Mutating a minibinder against a bacterial nucleotidyltransferase

The target is a bacterial nucleotidyltransferase, possibly one domain of it: MILNTDHLRRCIRTMQSSLTLYEQAESESIDQEVFRNAIVKGYELTQETAFKLLKKALRDFGHGAKKLDATPIKEILRLAATHGLMTLEEVERWFAYRDNRNSTAHDYGEGFAKETLVLLPGFIADVTRLEAMLRERFGEKDDNAQA

Starting binder: MSKKEQMVEEVLDVIGEAKKLKMITEEEFLLANAQVHVVLARQALKKGSKKAPKYFKQFKKTAKDLIKLAKKNGADDLLKDVKKMVKKVNQ

Co-folded model of the target and the binder:
Amino acid sequence: MILNTDHLRRCIRTMQSSLTLYEQAESESIDQEVFRNAIVKGYELTQETAFKLLKKALRDFGHGAKKLDATPIKEILRLAATHGLMTLEEVERWFAYRDNRNSTAHDYGEGFAKETLVLLPGFIADVTRLEAMLRERFGEKDDNAQA
Amino acid sequence: MSKKEQMVEEVLDVIGEAKKLKMITEEEFLLANAQVHVVLARQALKKGSKKAPKYFKQFKKTAKDLIKLAKKNGADDLLKDVKKMVKKVNQ
């Protein structure tokens, strides 16, 4: 199977941009509030995008698409480790990322955003690594038609 | 377009895609959309851009729709936050 990870790379870039804008914004300004919320939404979107790609990758190991769609995300992560797509240490960190997302998704206050900000540097590193692995193993090969 | 403005517009595009894929609710989409337009409007004002009235108009429309939806759904915390944002923008 050939996967396109361009959307996930765009999500990661947007999260990095949102964090930069958040850090540059004045404390308690409307801009800081906006970028804090963008981080929360980007965090959720990036996870969903990553999980969709991971499920598609697992189809190469004989899992049916319908079965994978019915499988809880934490089990998807364990299956990825079983097939060597993630380490067990990565899976444990991804459990934490997934659990944080399960809190109130409509929380625009400091509490949820604060928890996400704590996890964010590790999440960006892990999802960047996941994107790179998915692109390397399942991505369209760079063009070999050189002149 | 400035690097900061480009980054803000990228945020808007991702939020729209998330709504299209049904990964966020209509309330979440409307709030995020309104917030991004406030930032775009403020940037346009600082630069003297003719786009500022357009961005403020879009913010007001989106905020009105969001207030209506928040009342319908009993989302009291969201309603409070949106009203606070509208008050800040009108100052």

All structures and binding effects here were computed, and none were measured.

1. E10L and E17Q removed two negative charges from helix 1 of the starting binder, the initial reference, which had no reliable docked position. The predicted outcome was a loss. The variant had none either, so contacts offered no explanation.

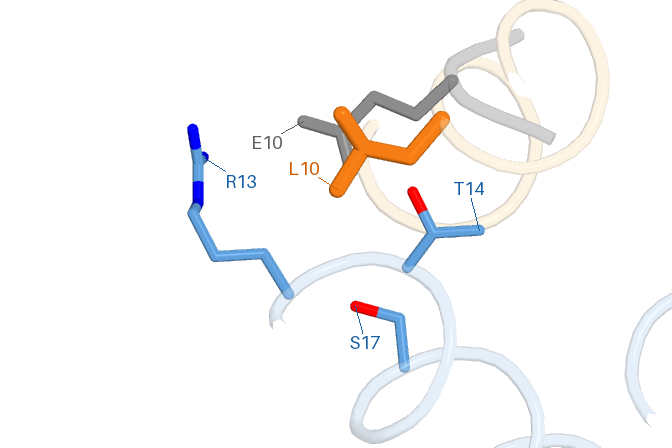
E10L beside target Arg13, Thr14 and Ser17, with the old side chain gray, the new one orange and target residues blue. The close-ups each come from a single predicted structure, whose polar contacts are dashed; the text counts only contacts that most of the models share.

2. M23A trimmed a loop methionine whose partners were unknown. The complex was predicted to form less readily. Placement remained uncertain, though losing a long, greasy side chain may have cost useful surface.

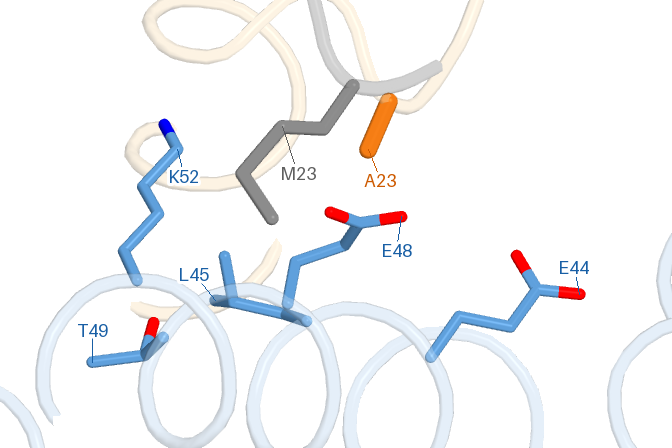
M23A near target Glu44, Leu45, Glu48, Thr49 and Lys52.

3. E27R reversed a charge in helix 2, and K88V removed one in helix 4, neither with assignable contacts. Predicted binding was essentially unaffected. The binder still lacked a convincing orientation, and the reference stayed.

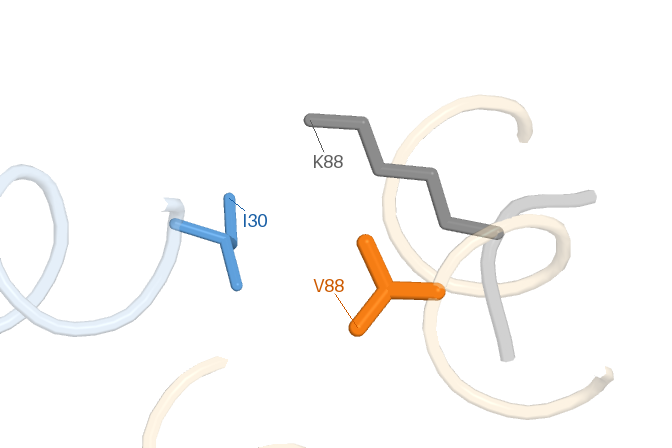
K88V near target Ile30, with the old binder overlaid on the new pose.

4. V8F and V39Y put aromatics in place of valines in helices 1 and 2, again without known partners. This design was expected to bind less avidly than the reference. With no trustworthy complex, the cause was unclear.

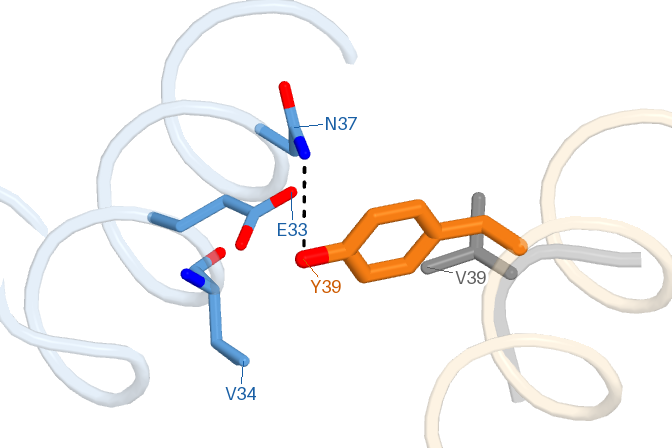
V39Y near target Glu33, Val34 and Asn37, with the old binder overlaid on the new pose.

5. L21N in helix 1 and V89Y in helix 4 replaced two aliphatic residues of the still unplaced binder. Together they raised predicted affinity greatly, and this became the reference. A credible complex appeared, with Asn21 grazing target Leu45 and Lys52, and Tyr89 resting on target Ile30. The ring may have helped anchor the binder, but neither mutation was tested alone.

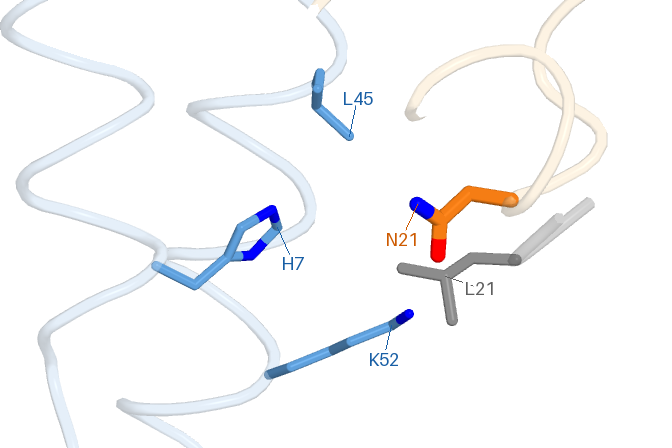
L21N near target His7, Leu45 and Lys52.

6. E17F replaced a glutamate that hydrogen-bonded to target His7 and lay against both it and Leu45. M23L shortened the loop residue touching target Glu44 and Leu45. The computed result was a loss against the reference. Phe17 retained only packing with His7, and Leu23 reached only Leu45. Either the missing hydrogen bond or the shorter reach could have been responsible.

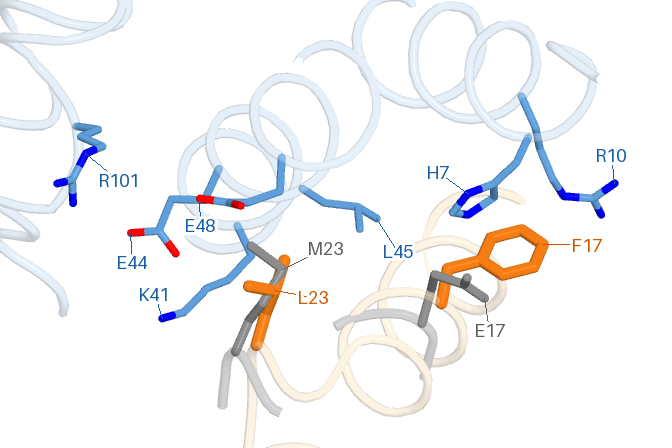
M23L and E17F with target His7, Glu44, Leu45 and neighbors.

7. V8F enlarged a valine nestled against target Leu21 and Phe35. R42A removed a helix 2 arginine that touched target Ile30 and formed a salt bridge with Asp31. The modelled complex formed far less readily, and no dependable pose survived. Crowding at position 8 and loss of the charge pair were both plausible causes.

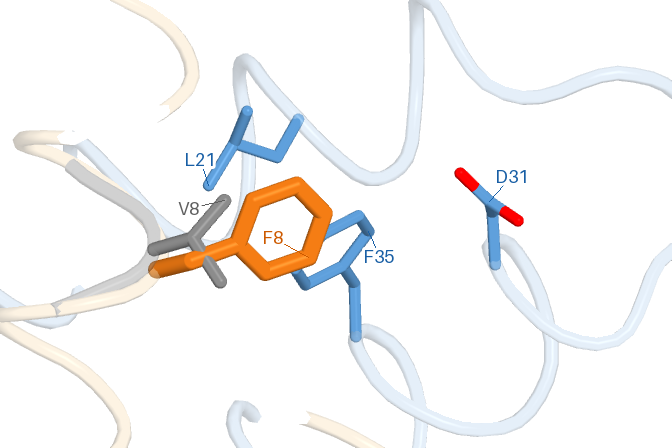
V8F by target Leu21, Asp31 and Phe35, with the variant overlaid on the earlier pose.

8. S2T altered an N-terminal residue with no stable contact, while V14L extended a helix 1 valine touching only target Thr14. Predicted binding improved greatly, and both entered the reference. Thr2 stayed out of the interface, whereas Leu14 reached target Thr14, Ala38, Gly42 and Leu45. Small alanine and glycine residues can leave a hollow on a helix, and leucine probably filled it, though its effect was not isolated.

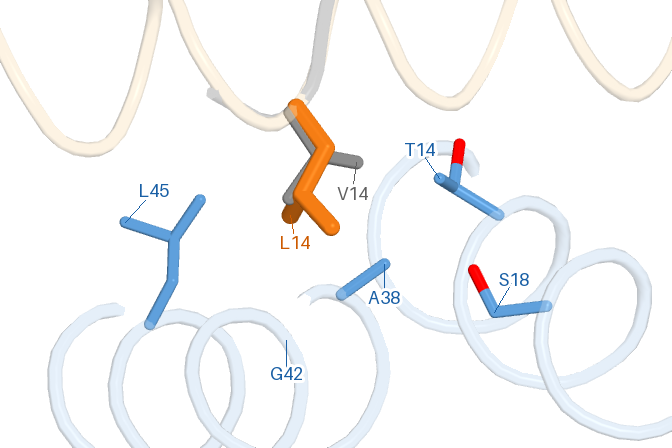
V14L among target Thr14, Ser18, Ala38, Gly42 and Leu45.

9. K4Q neutralized a helix 1 lysine lying on target Leu21, and L14I reshaped the side chain spanning target Thr14, Ala38, Gly42 and Leu45. The binder was expected to hold less avidly than the reference. Gln4 kept its contact, but Ile14 missed Ala38. Binder Glu10 and Glu17 lost packing with target Arg13 and His7, respectively, although Glu17 gained a salt bridge to target Arg10. Isoleucine, branching closer to the backbone, may have fitted less well.

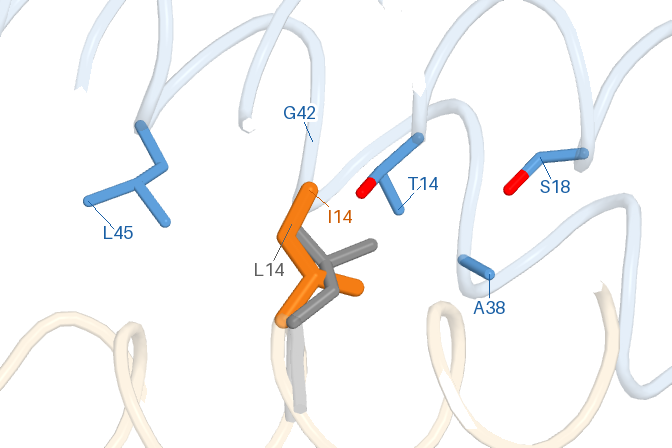
L14I among target Thr14, Ser18, Ala38, Gly42 and Leu45.

10. K4M replaced the same lysine on target Leu21, and V39N made a valine touching target Asp31, Val34 and Phe35 polar. The pair lowered predicted affinity. In a changed pose, Met4 added target Asp31 and Phe35 to its contacts, while Asn39 kept only Val34. An amide likely suited this largely nonpolar patch poorly, though the shift complicated that reading.

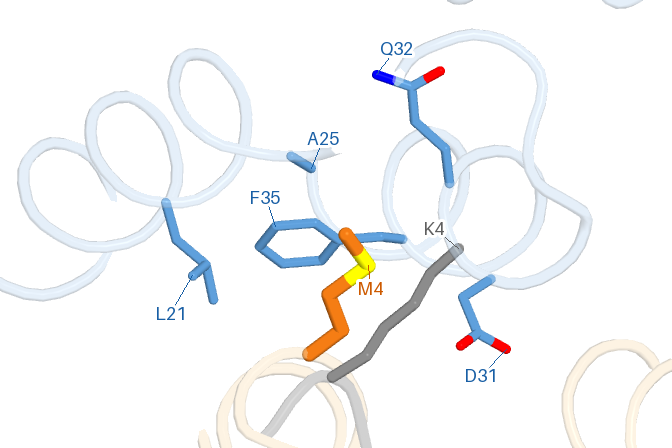
K4M near target Leu21, Asp31 and Phe35, with the old binder overlaid on the new pose.

11. A18Y enlarged a helix 1 alanine that just brushed target Leu45, and V39H put a ring where valine met target Asp31, Val34 and Phe35. The predicted outcome was a large loss. The binder could no longer be placed reliably, perhaps because one or both sites lacked room for a ring.

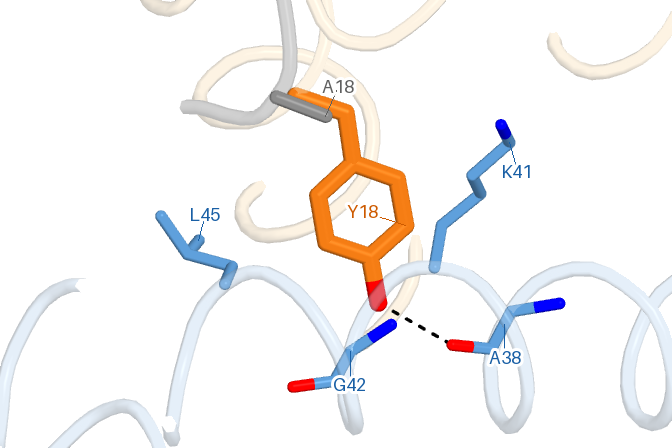
A18Y near target Ala38, Lys41, Gly42 and Leu45.

12. E28L and V38I changed two helix 2 residues, a glutamate skimming target Tyr108 and a valine against target Ile30. The complex was predicted to form much less readily. No well-defined pose remained. The modest original contacts did not explain so large a drop.

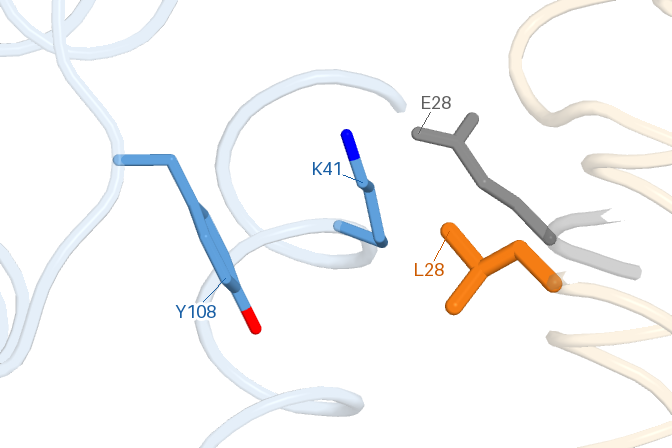
E28L near target Lys41 and Tyr108.

13. L14E charged the residue seated among target Thr14, Ala38, Gly42 and Leu45, and R42F replaced the arginine contacting target Ile30 and Asp31. Computed binding suffered badly. Glu14 touched only Thr14 and Leu45, Phe42 found no lasting partner, and binder Glu17 lost its hydrogen bond to target His7. A carboxylate in a nonpolar hollow and a broken salt bridge probably both hurt.

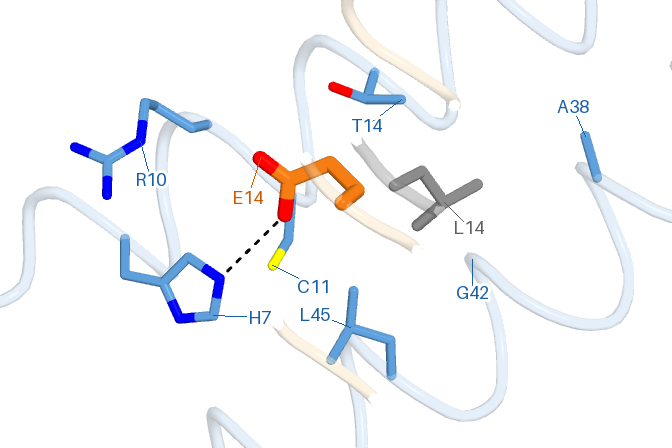
L14E with target Thr14, Ala38, Gly42, Leu45 and neighbors.

14. E17D took one methylene from the glutamate that hydrogen-bonded to target His7 and leaned on it and Leu45. This binder was expected to bind more avidly, and it became the reference. Asp17 kept the hydrogen bond but gave up the packing, so contacts alone did not explain the gain. A shorter, less flexible acid may have made that bond at a lower entropic cost.

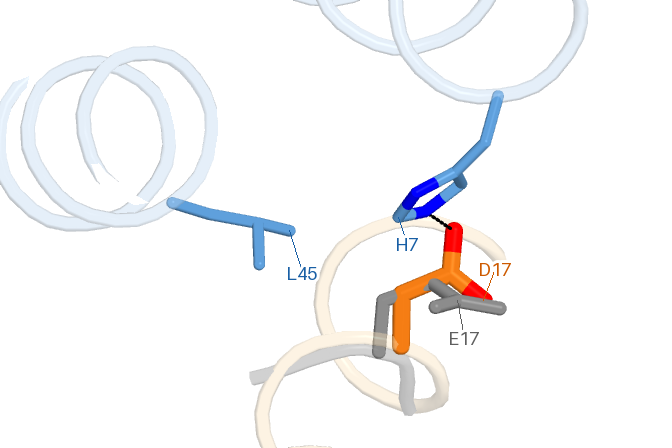
E17D beside target His7 and Leu45.

15. E28D shortened a glutamate that by then had no consistent partner, and R42I removed the arginine paired with target Asp31. They sharply lowered predicted affinity. Asp28 only grazed target Lys41, Ser103 and Thr104, and Ile42 brushed target Ile30. Binder Val8, Glu10 and Val39 lost packing, which new contacts from Leu14 and Met23 did not offset. Binder Lys4 took over the salt bridge to Asp31, suggesting that it mattered where the positive charge came from.

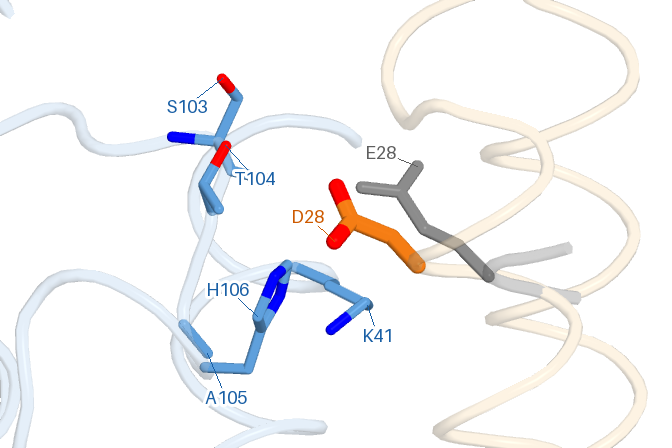
E28D near target Lys41, Ser103, Thr104, Ala105 and His106.

16. E10L replaced a glutamate that lay along target Arg13, formed a salt bridge with it and hydrogen-bonded to target Ser17. N33L changed a helix 2 residue without persistent contacts. Against the reference, the prediction was a loss. Leu10 touched only target Thr14, Leu33 stayed uninvolved, and binder Lys4 again paired with target Asp31. Giving up the polar interactions at position 10 was the likeliest cause.

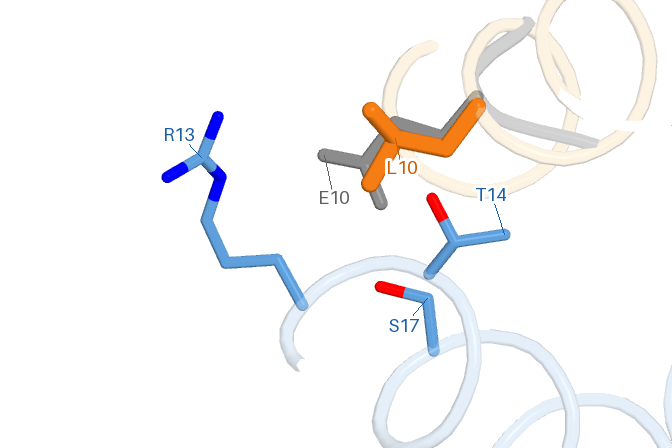
E10L beside target Arg13, Thr14 and Ser17.

17. K3I in helix 1 and T25D in the following loop altered residues with no regular hold on the target. The modelled complex formed about as readily, so the reference stood. Neither replacement engaged the target, which probably explained the indifference.

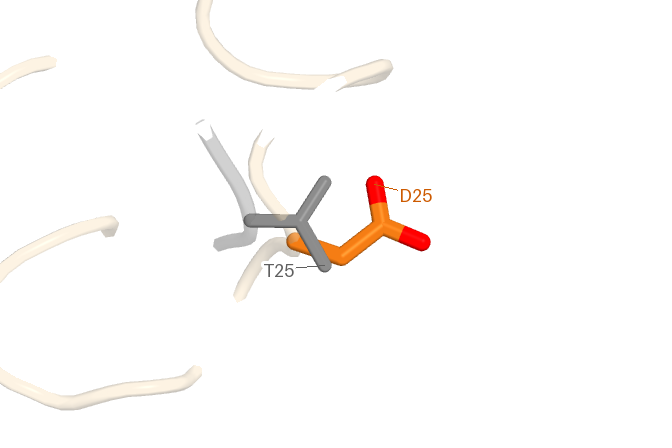
T25D, with no target residue close enough to draw.

18. I24R replaced a loop isoleucine resting on target Lys41, alongside T25D at the noncontacting threonine. Predicted binding was about unchanged, and neither was kept. The pose shifted, Arg24 made no steady contact, and Asp25 came close to the like-charged target Glu44 and Glu48. These contacts did not explain the absence of a penalty.

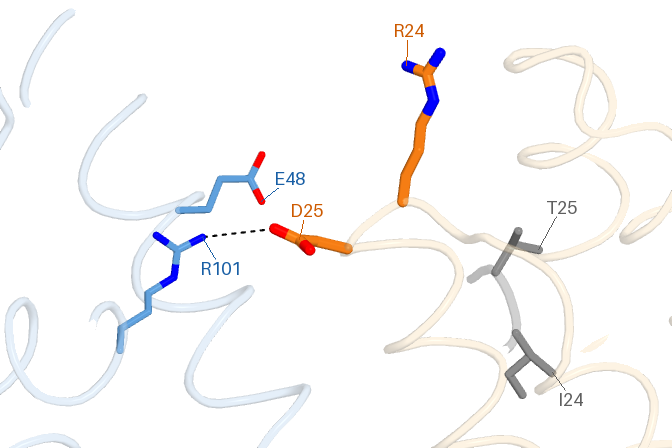
T25D and I24R near target Glu48 and Arg101, with the old binder overlaid on the new pose.

The best binder was design 14, carrying S2T, V14L, E17D, L21N and V89Y, with a confidently modelled interface and far better predicted binding than the start: MTKKEQMVEEVLDLIGDAKKNKMITEEEFLLANAQVHVVLARQALKKGSKKAPKYFKQFKKTAKDLIKLAKKNGADDLLKDVKKMVKKYNQ

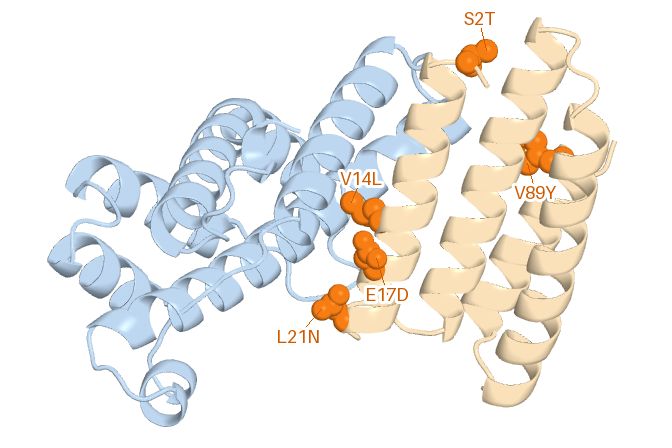
The final complex, with the target pale blue, the binder pale orange and side chains differing from the start as orange spheres.

The predictions favored a nonpolar core laid across the target's helices. Binder Leu14 ended up against target Thr14, Lys41 and Gly42, and designs with valine, isoleucine or glutamate there did worse. Binder Met7, Val8, Val11 and Val39 covered the patch around target Leu21, Val34, Phe35 and Ala38. Binder Gln35, Val38 and Tyr89 met target Ile30, while the long Met23 reached target Glu44 and Leu45, with Asn21 also on Leu45.

Around that core, the models preferred matched polar partners: binder Glu10 for target Arg13 and Ser17, the short Asp17 for target His7, and Arg42 for target Asp31. They disfavored replacing Glu10 or Arg42 with nonpolar residues, shortening Met23, putting rings at positions 8, 18 or 39, and making positions 14 or 39 polar. Most of that evidence came from paired mutations, so individual blame remained an inference.